# A helical minibinder against methylmalonyl-CoA epimerase

The starting design is a 94-residue minibinder that lays two helices against a bacterial methylmalonyl-CoA epimerase.

Target sequence: MKIKRIAHIGVAVADSEKASQFYTDMLGLSLESNEMVGELQVHFVPVGGTNIELCQSTTEDGVIAKWIAKRGEGVQHVAYEVEDIDAALEELKAKGVPLLDQTPRLGAHKARIAFIHPKATNGVLTELCEYPKDH

Starting binder: GEEEEEEEEELQEKLRNLPIEMYEIEDDALDEFLEKNPDMSEEEIEEVEKESEEVQDQQIEKMYNLLKEGYPKEEILKAFEKEMLNFLKEFAKR

Modelled complex:
């Protein structure tokens, strides 16, 4: 498979606006946007073509709230952009890599995404994503 | 309009998060099982871990379809947890 880049790093945080202030005020980075993605409040901080995504659940039973209750705040997942996610998944299956998704699903920004089982990646929840054509 | 866009975004979030939430159920159930069975060999541990992954593989498409049909995510996750616990119970008899 061909990995193009790290597309984003998802960070589980209790308060995404407050968390973003470190990146803007202390690191001098720019906030690209903040959006609601389902029940999540997400602040997007681009760094050299990779987004830091500061993710906050806005409900008590949200996926990030549950993550934090179990593991605390911190990196929740890393996403690699691939040229062809179908081919990438078939290659990983052929190599015996455990997957959480056997076929791609729709993700944010109309990306096609799939998760690798964290057992394969030393406990780091890992996403593969393919975006619609670059233009 | 706006209400329909919000409902579609909520569905997409549920679909996106489902494999992670199922993994968390698998992880918790497996951890508890291993704690209750401390005398298992390394080979048996590897076997139960691999077969636990297969339970998710076998269930994920069904669970996606149930979400798309409008079934509550909480009930879907409870059903998956039952499947995982039943698998571990049967594994322990071997």
């Amino acid at each position: 498979m061909k990995i193009k880049r790290i597309a984003h790093i998802g960070v589980a945080v209790a308060d995404s606006e407050k968390a973003s202030q470190f990146y803007t005020d202390m690191l001098g980075l720019s906030l690209e946007s903040n959006e609601m993605v389902g029940e999540l409040q997400v602040h997007f901080v681009p760094v050299g073509g990779t987004n830091i995504e500061l993710c906050q659940s806005t409900t008590e039973d949200g996926v990030i709230a549950k993550w934090i209750a179990k593991r605390g705040e911190g990196v929740q997942h890393v996403a690699y952009e691939v040229e062809d996610i179908d081919a990438a998944l078939e290659e990983l299956k052929a190599k015996g890599v455990p997957l959480l998704d056997q076929t791609p699903r729709l993700g944010a920004h109309k990306a096609r995404i799939a998760f690798i089982h964290p057992k394969a990646t030393n406990g780091v929840l890992t996403e593969l994503c393919e975006y619609p054509k670059d233009h | 309009g706006e209400e329909e866009e919000e409902e579609e975004e909520e569905l997409q979030e549920k679909l996106r998060n489902l494999p992670i939430e199922m993994y968390e159920i698998e992880d918790d159930a497996l951890d508890e099982f291993l704690e209750k069975n401390p005398d298992m060999s390394e080979e048996e541990i590897e076997e139960v871990e691999k077969e636990s992954e297969e339970v998710q593989d076998q269930q994920i498409e069904k669970m996606y379809n149930l979400l798309k049909e409008g079934y509550p995510k909480e009930e879907i996750l409870k059903a998956f947890e039952k499947e995982m616990l039943n698998f571990l119970k049967e594994f322990a008899k071997r």

On the binder's first helix, P19, I20 and Y23 cover a nonpolar patch formed by target L100, F115 and L125, while binder E24, D27 and D28 face target K70 and R71. The second helix makes largely polar contacts with the target's L100–R105 stretch and K119.

All structures and binding effects here are computed, and none has been tested experimentally. Each design is compared with the parent sequence, the best so far. Mutated residues are always the binder's, and their contact partners the target's.

## D28E, E49R and Y64L

D28 and E49 form salt bridges with target K70 and K119, and Y64 touches D101 and R105. Against the parent sequence, this design is at a large predicted disadvantage. It has no reliable modeled placement, though an arginine facing K119 could be repelled.

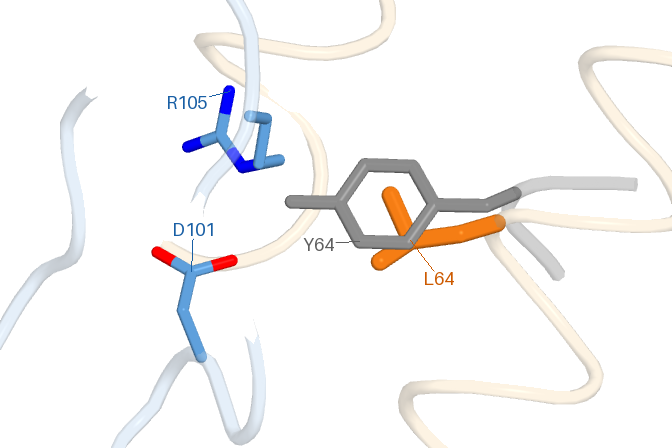
Y64L near target D101 and R105, with the old side chain gray, the new one orange and target residues blue. Here and below, any dashes link polar atoms that lie close in one sampled model; some don't hold up in repeat predictions, and the text doesn't count them.

## E26D, D28S and E61Q

E26 hydrogen-bonds to target H117, D28 pairs with K70, and E61 engages T103 and R105. With these mutations, affinity is expected to fall sharply. The docking is uncertain, but disturbing three polar attachments together may be the cause.

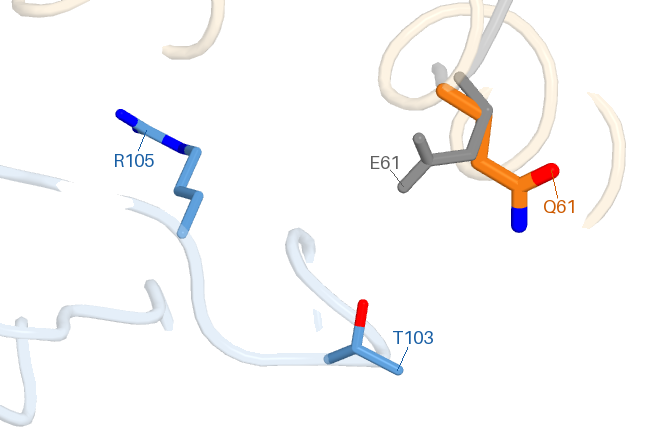
E61Q beside target T103 and R105.

## Q56L and I60N

On the second helix, Q56 hydrogen-bonds to the backbone of target L100, a residue I60 only grazes. The change is predicted to stabilize binding, and both mutations are kept. L56 rests against L100, while N60 takes over the backbone bond and adds one to R105. The pair probably helps by adding packing while keeping the backbone satisfied.

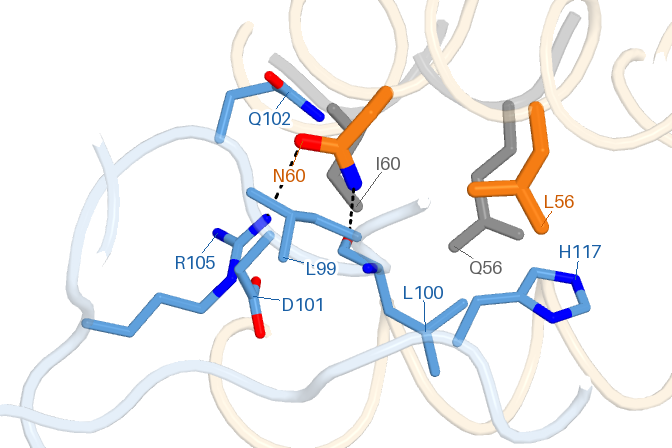
Q56L and I60N with target L100, Q102 and R105.

## E24I and N60I

E24 pairs with target K70 and R71, and N60 bonds to L100 and R105. The prediction is essentially unchanged binding, so the parent sequence stays. I24 lies against K66, W67 and K70, while I60 loses both hydrogen bonds. A gain may be cancelling a loss.

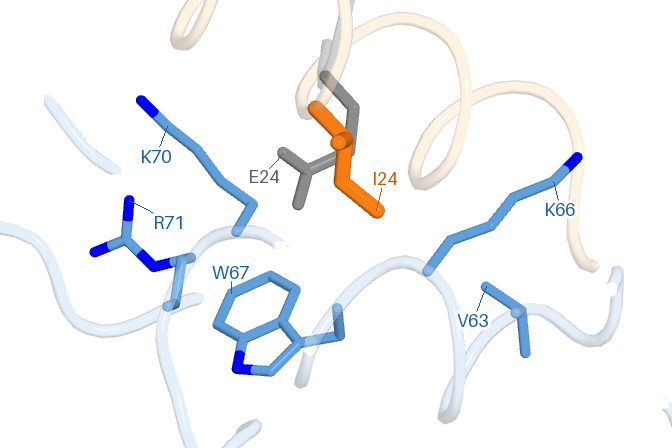
E24I among target K66, W67, K70 and R71.

## L15Y and E49W

L15 brushes target R105, and E49 lies against K119. These mutations weaken modeled binding and are dropped. The aromatic rings find no new partners, and binder E13, R16 and L56 each lose a contact, suggesting that the bulk unsettles the fit.

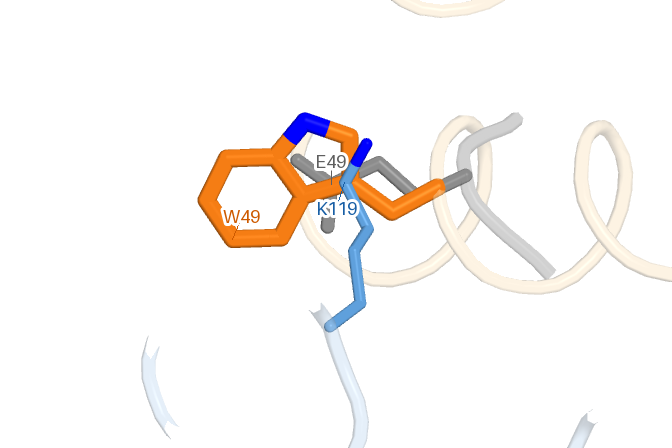
E49W next to target K119.

## I20T and E24D

I20 sits on target F115 and L125, and E24 bridges K70 and R71. The computed verdict is strongly unfavorable, and neither is kept. T20 merely skims the patch, and D24 pairs only with R71. A smaller, polar residue probably covers this hydrophobic surface poorly, although the shorter acid may share the blame.

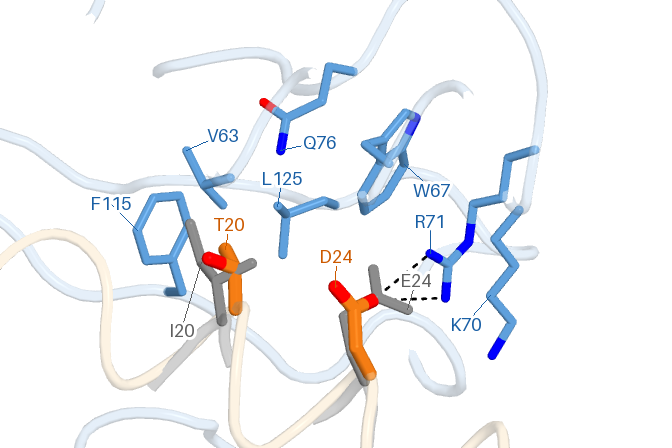
I20T and E24D with target K70, R71, F115 and L125.

## Q12L, K36E and L56R

Q12 touches target L106, L56 touches L100, and K36 has no lasting partner. Design versus parent sequence is a predicted tie, so the parent stands. L12 retains L106, and R56 bonds to the L99 backbone. New contacts from binder R16 may offset hydrogen bonds lost by binder E13 and E26.

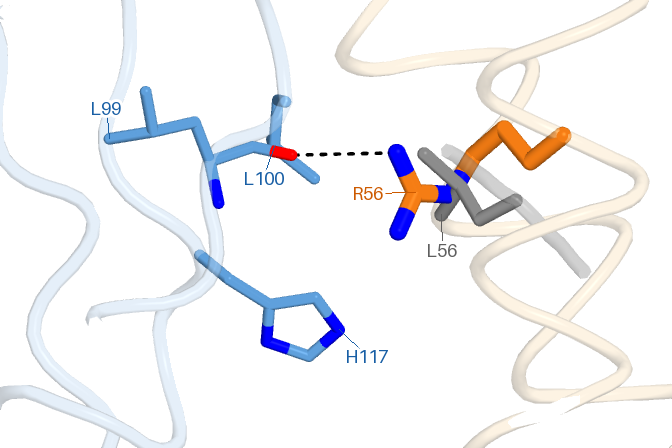
L56R near target L99, L100 and H117.

## E10I, R16A and E53M

E10 makes no steady contact, R16 leans on target G107 and I113, and E53 lies against P98, H117 and K119. Affinity is expected to increase, and all three mutations carry forward. I10 remains free, A16 makes only glancing contact, and M53 keeps the same neighbors. Methionine may suit this site by packing without burying a charge, but its contribution is not isolated.

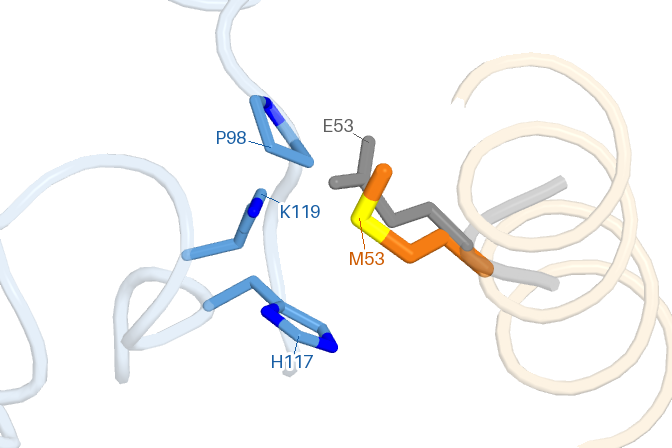
E53M against target P98, H117 and K119.

## P19M and D28Y

P19 rests on target L100 and D101, and D28 pairs with K70. The pair is computed to destabilize binding and is discarded. M19 trades D101 for F115, Y28 finds no partner, and binder N60 and E61 lose their bonds to target R105. The longer side chain at 19 may shift how the helices sit.

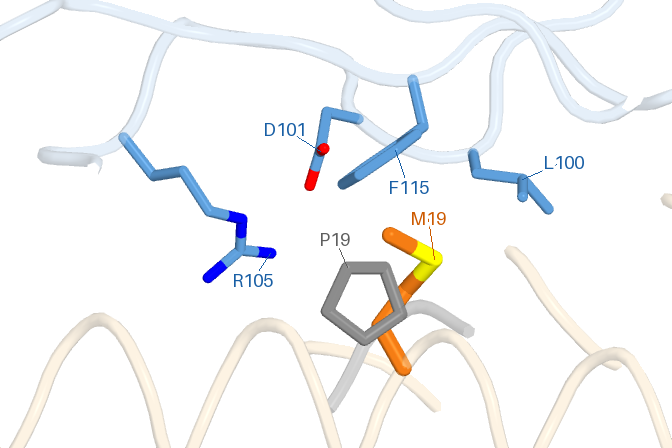
P19M with target L100, D101, R105 and F115.

## L56R, D57T and M63F

L56 contacts target L100, D57 hydrogen-bonds to Q102, and M63 has no regular partner. The result is a worse predicted binder, which is set aside. R56 reaches the L99 backbone, T57 touches Q102 without bonding, and F63 stays unengaged. Links to target H117 and R105 also disappear, so a thinner polar network is a plausible cause.

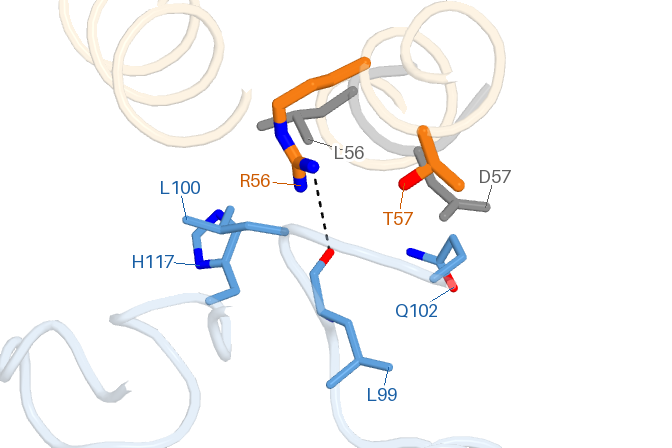
L56R and D57T beside target L99, L100 and Q102.

## E24Y and Y64F

E24 touches target W67 and pairs with K70 and R71, while Y64 leans on R105. The modeled effect is to weaken binding, and the parent sequence remains. Y24 contacts V63, K66, W67 and Q76, but F64 leaves R105. The new contacts apparently fail to repay the losses at the two sites.

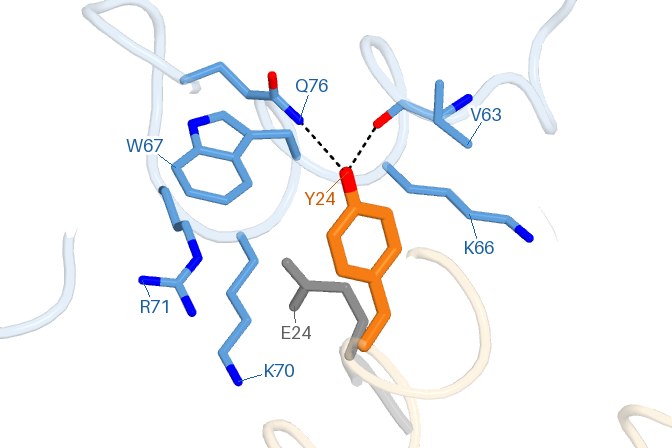
E24Y among target V63, K66, W67 and Q76.

## A16P and E26S

A16 lightly touches target L106, I113 and F115, and E26 bonds to H117. The outlook for binding is computed to be very unfavorable, and both are dropped. P16 meets V37, G38 and R105, S26 loses H117, and nearby contacts rearrange. Lacking a backbone NH, proline probably distorts the helix here.

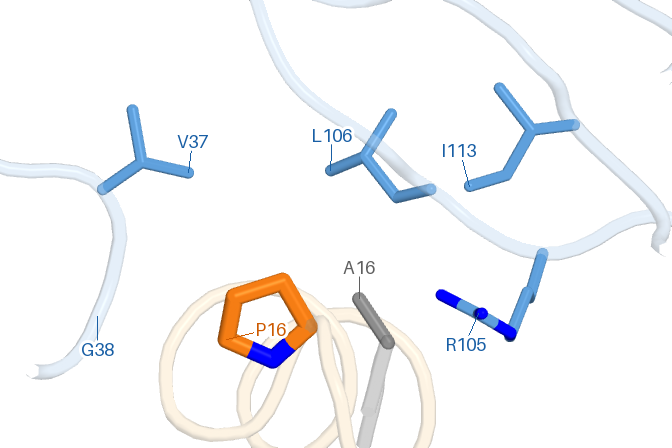
A16P near target V37, G38, R105 and L106.

## E9A and E24M

E9 has no stable partner, and E24 contacts target W67, K70 and R71. The predicted advantage goes to this design, which becomes the parent sequence. A9 grazes G38, M24 nestles against K66, W67 and R71, and binder I20 also reaches W67. Flexible methionine likely suits the tryptophan and the aliphatic stems of its basic neighbors, while binder D27 and D28 still supply countercharge. E9A may also contribute.

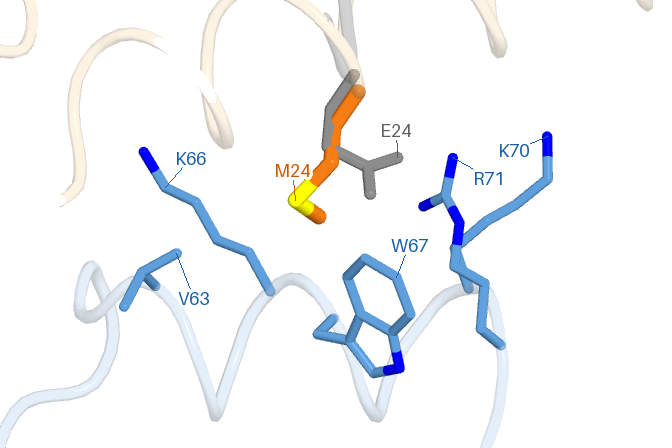
E24M against target K66, W67 and R71.

## Y23F, E61K and E74K

Y23 sits on target L100, H117 and P118, E61 pairs with R105, and E74, on the third helix, pairs with K66. Predicted affinity decreases steeply, and none is retained. F23 keeps its neighbors, but neither lysine holds a contact. This implicates the charge reversals more than the missing hydroxyl.

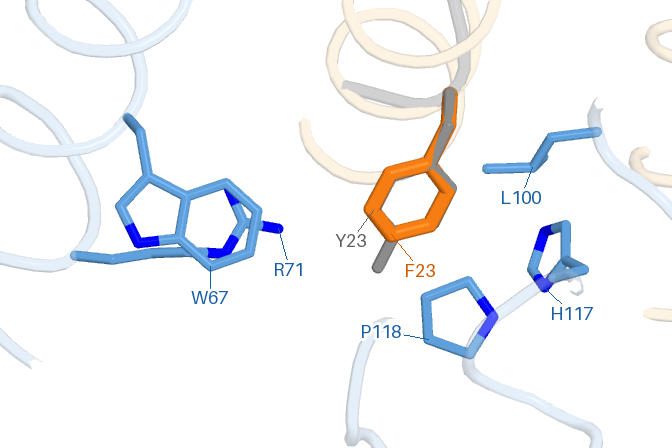
Y23F with target L100, H117 and P118.

## E21M and D57A

E21 touches target V63 and pairs with K66, and D57 bonds to Q102. The modeled verdict is destabilizing, so the parent sequence is unchanged. M21 still touches both neighbors, and A57 scarcely reaches Q102. Losing a salt bridge and a hydrogen bond probably accounts for the decline.

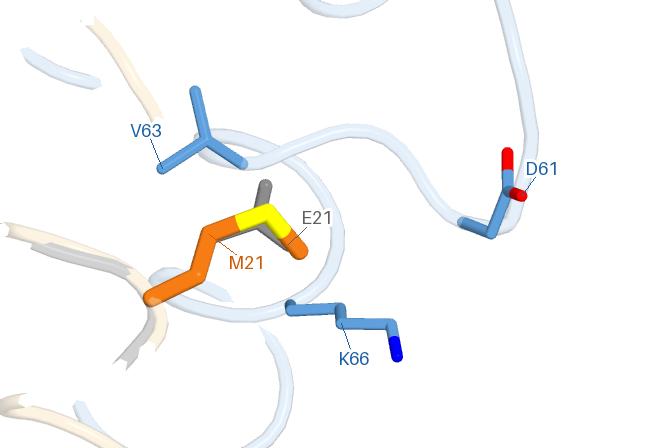
E21M beside target D61, V63 and K66.

## D31E and K73R

D31 has no persistent contact, and K73 bonds to the backbone of target D61, near K66. This is predicted to be a poorer binder and is not adopted. E31 and R73 gain salt bridges to K70 and D61, which does not explain the result. Packing lost by binder E13 and I20 may matter more.

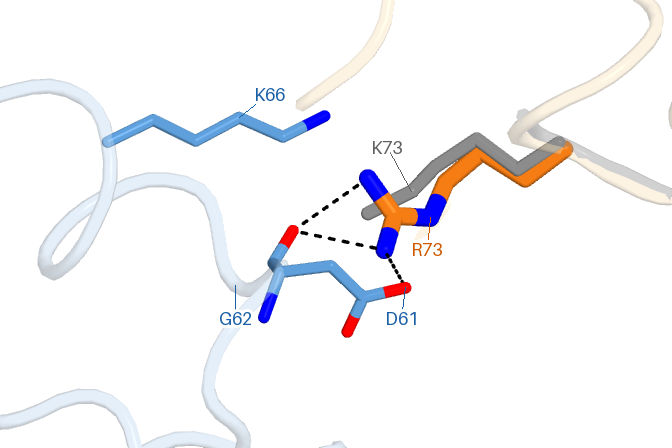
K73R near target D61, G62 and K66.

## D28Q and E49N

D28 pairs with target K70 and R71, and E49 with K119. The mutations leave predicted binding about as it is and are not kept. Q28 only brushes K70, while N49 hydrogen-bonds to K119. These salt bridges seem to add little, perhaps because water competes for them.

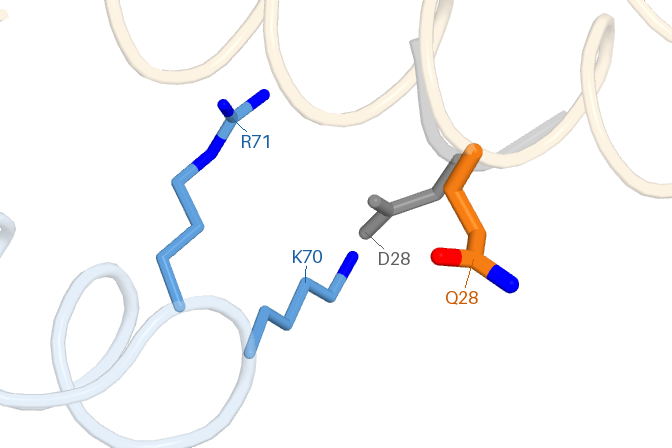
D28Q beside target K70 and R71.

## The resulting design

The best design combines E9A, E10I, R16A, E24M, E53M, Q56L and I60N. It is predicted to bind far better than the start, with a confidently modeled interface.

Final binder: GEEEEEEEAILQEKLANLPIEMYMIEDDALDEFLEKNPDMSEEEIEEVEKESMEVLDQQNEKMYNLLKEGYPKEEILKAFEKEMLNFLKEFAKR

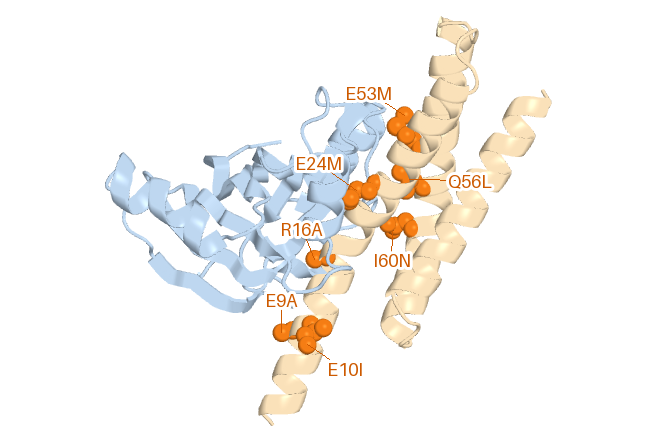
The final complex, with the target pale blue, the binder pale orange and side chains that differ from the start as orange spheres.

## What this target wants

The predictions favor a nonpolar center, with binder P19, I20 and an aromatic residue at 23 over target L100, F115 and L125. They favor methionine on either side, at binder 24 against target W67 and at binder 53 against target P98 and H117, along with leucine at 56 and a small residue at 16.

Around that center, the favored designs keep specific polar pairs: binder N60 with the target's L100 backbone and R105, binder E61 with R105, binder D57 with Q102, and binder E26 with H117. Acids face the target's K66, K70 and R71, although extra salt bridges do not guarantee a predicted gain.

The models argue against turning acids into bases opposite target K66, R105 or K119, and against proline at binder 16, a small polar residue at 20, or aromatic bulk that finds no new partner. Because the mutations come in groups, each single-position preference remains an inference.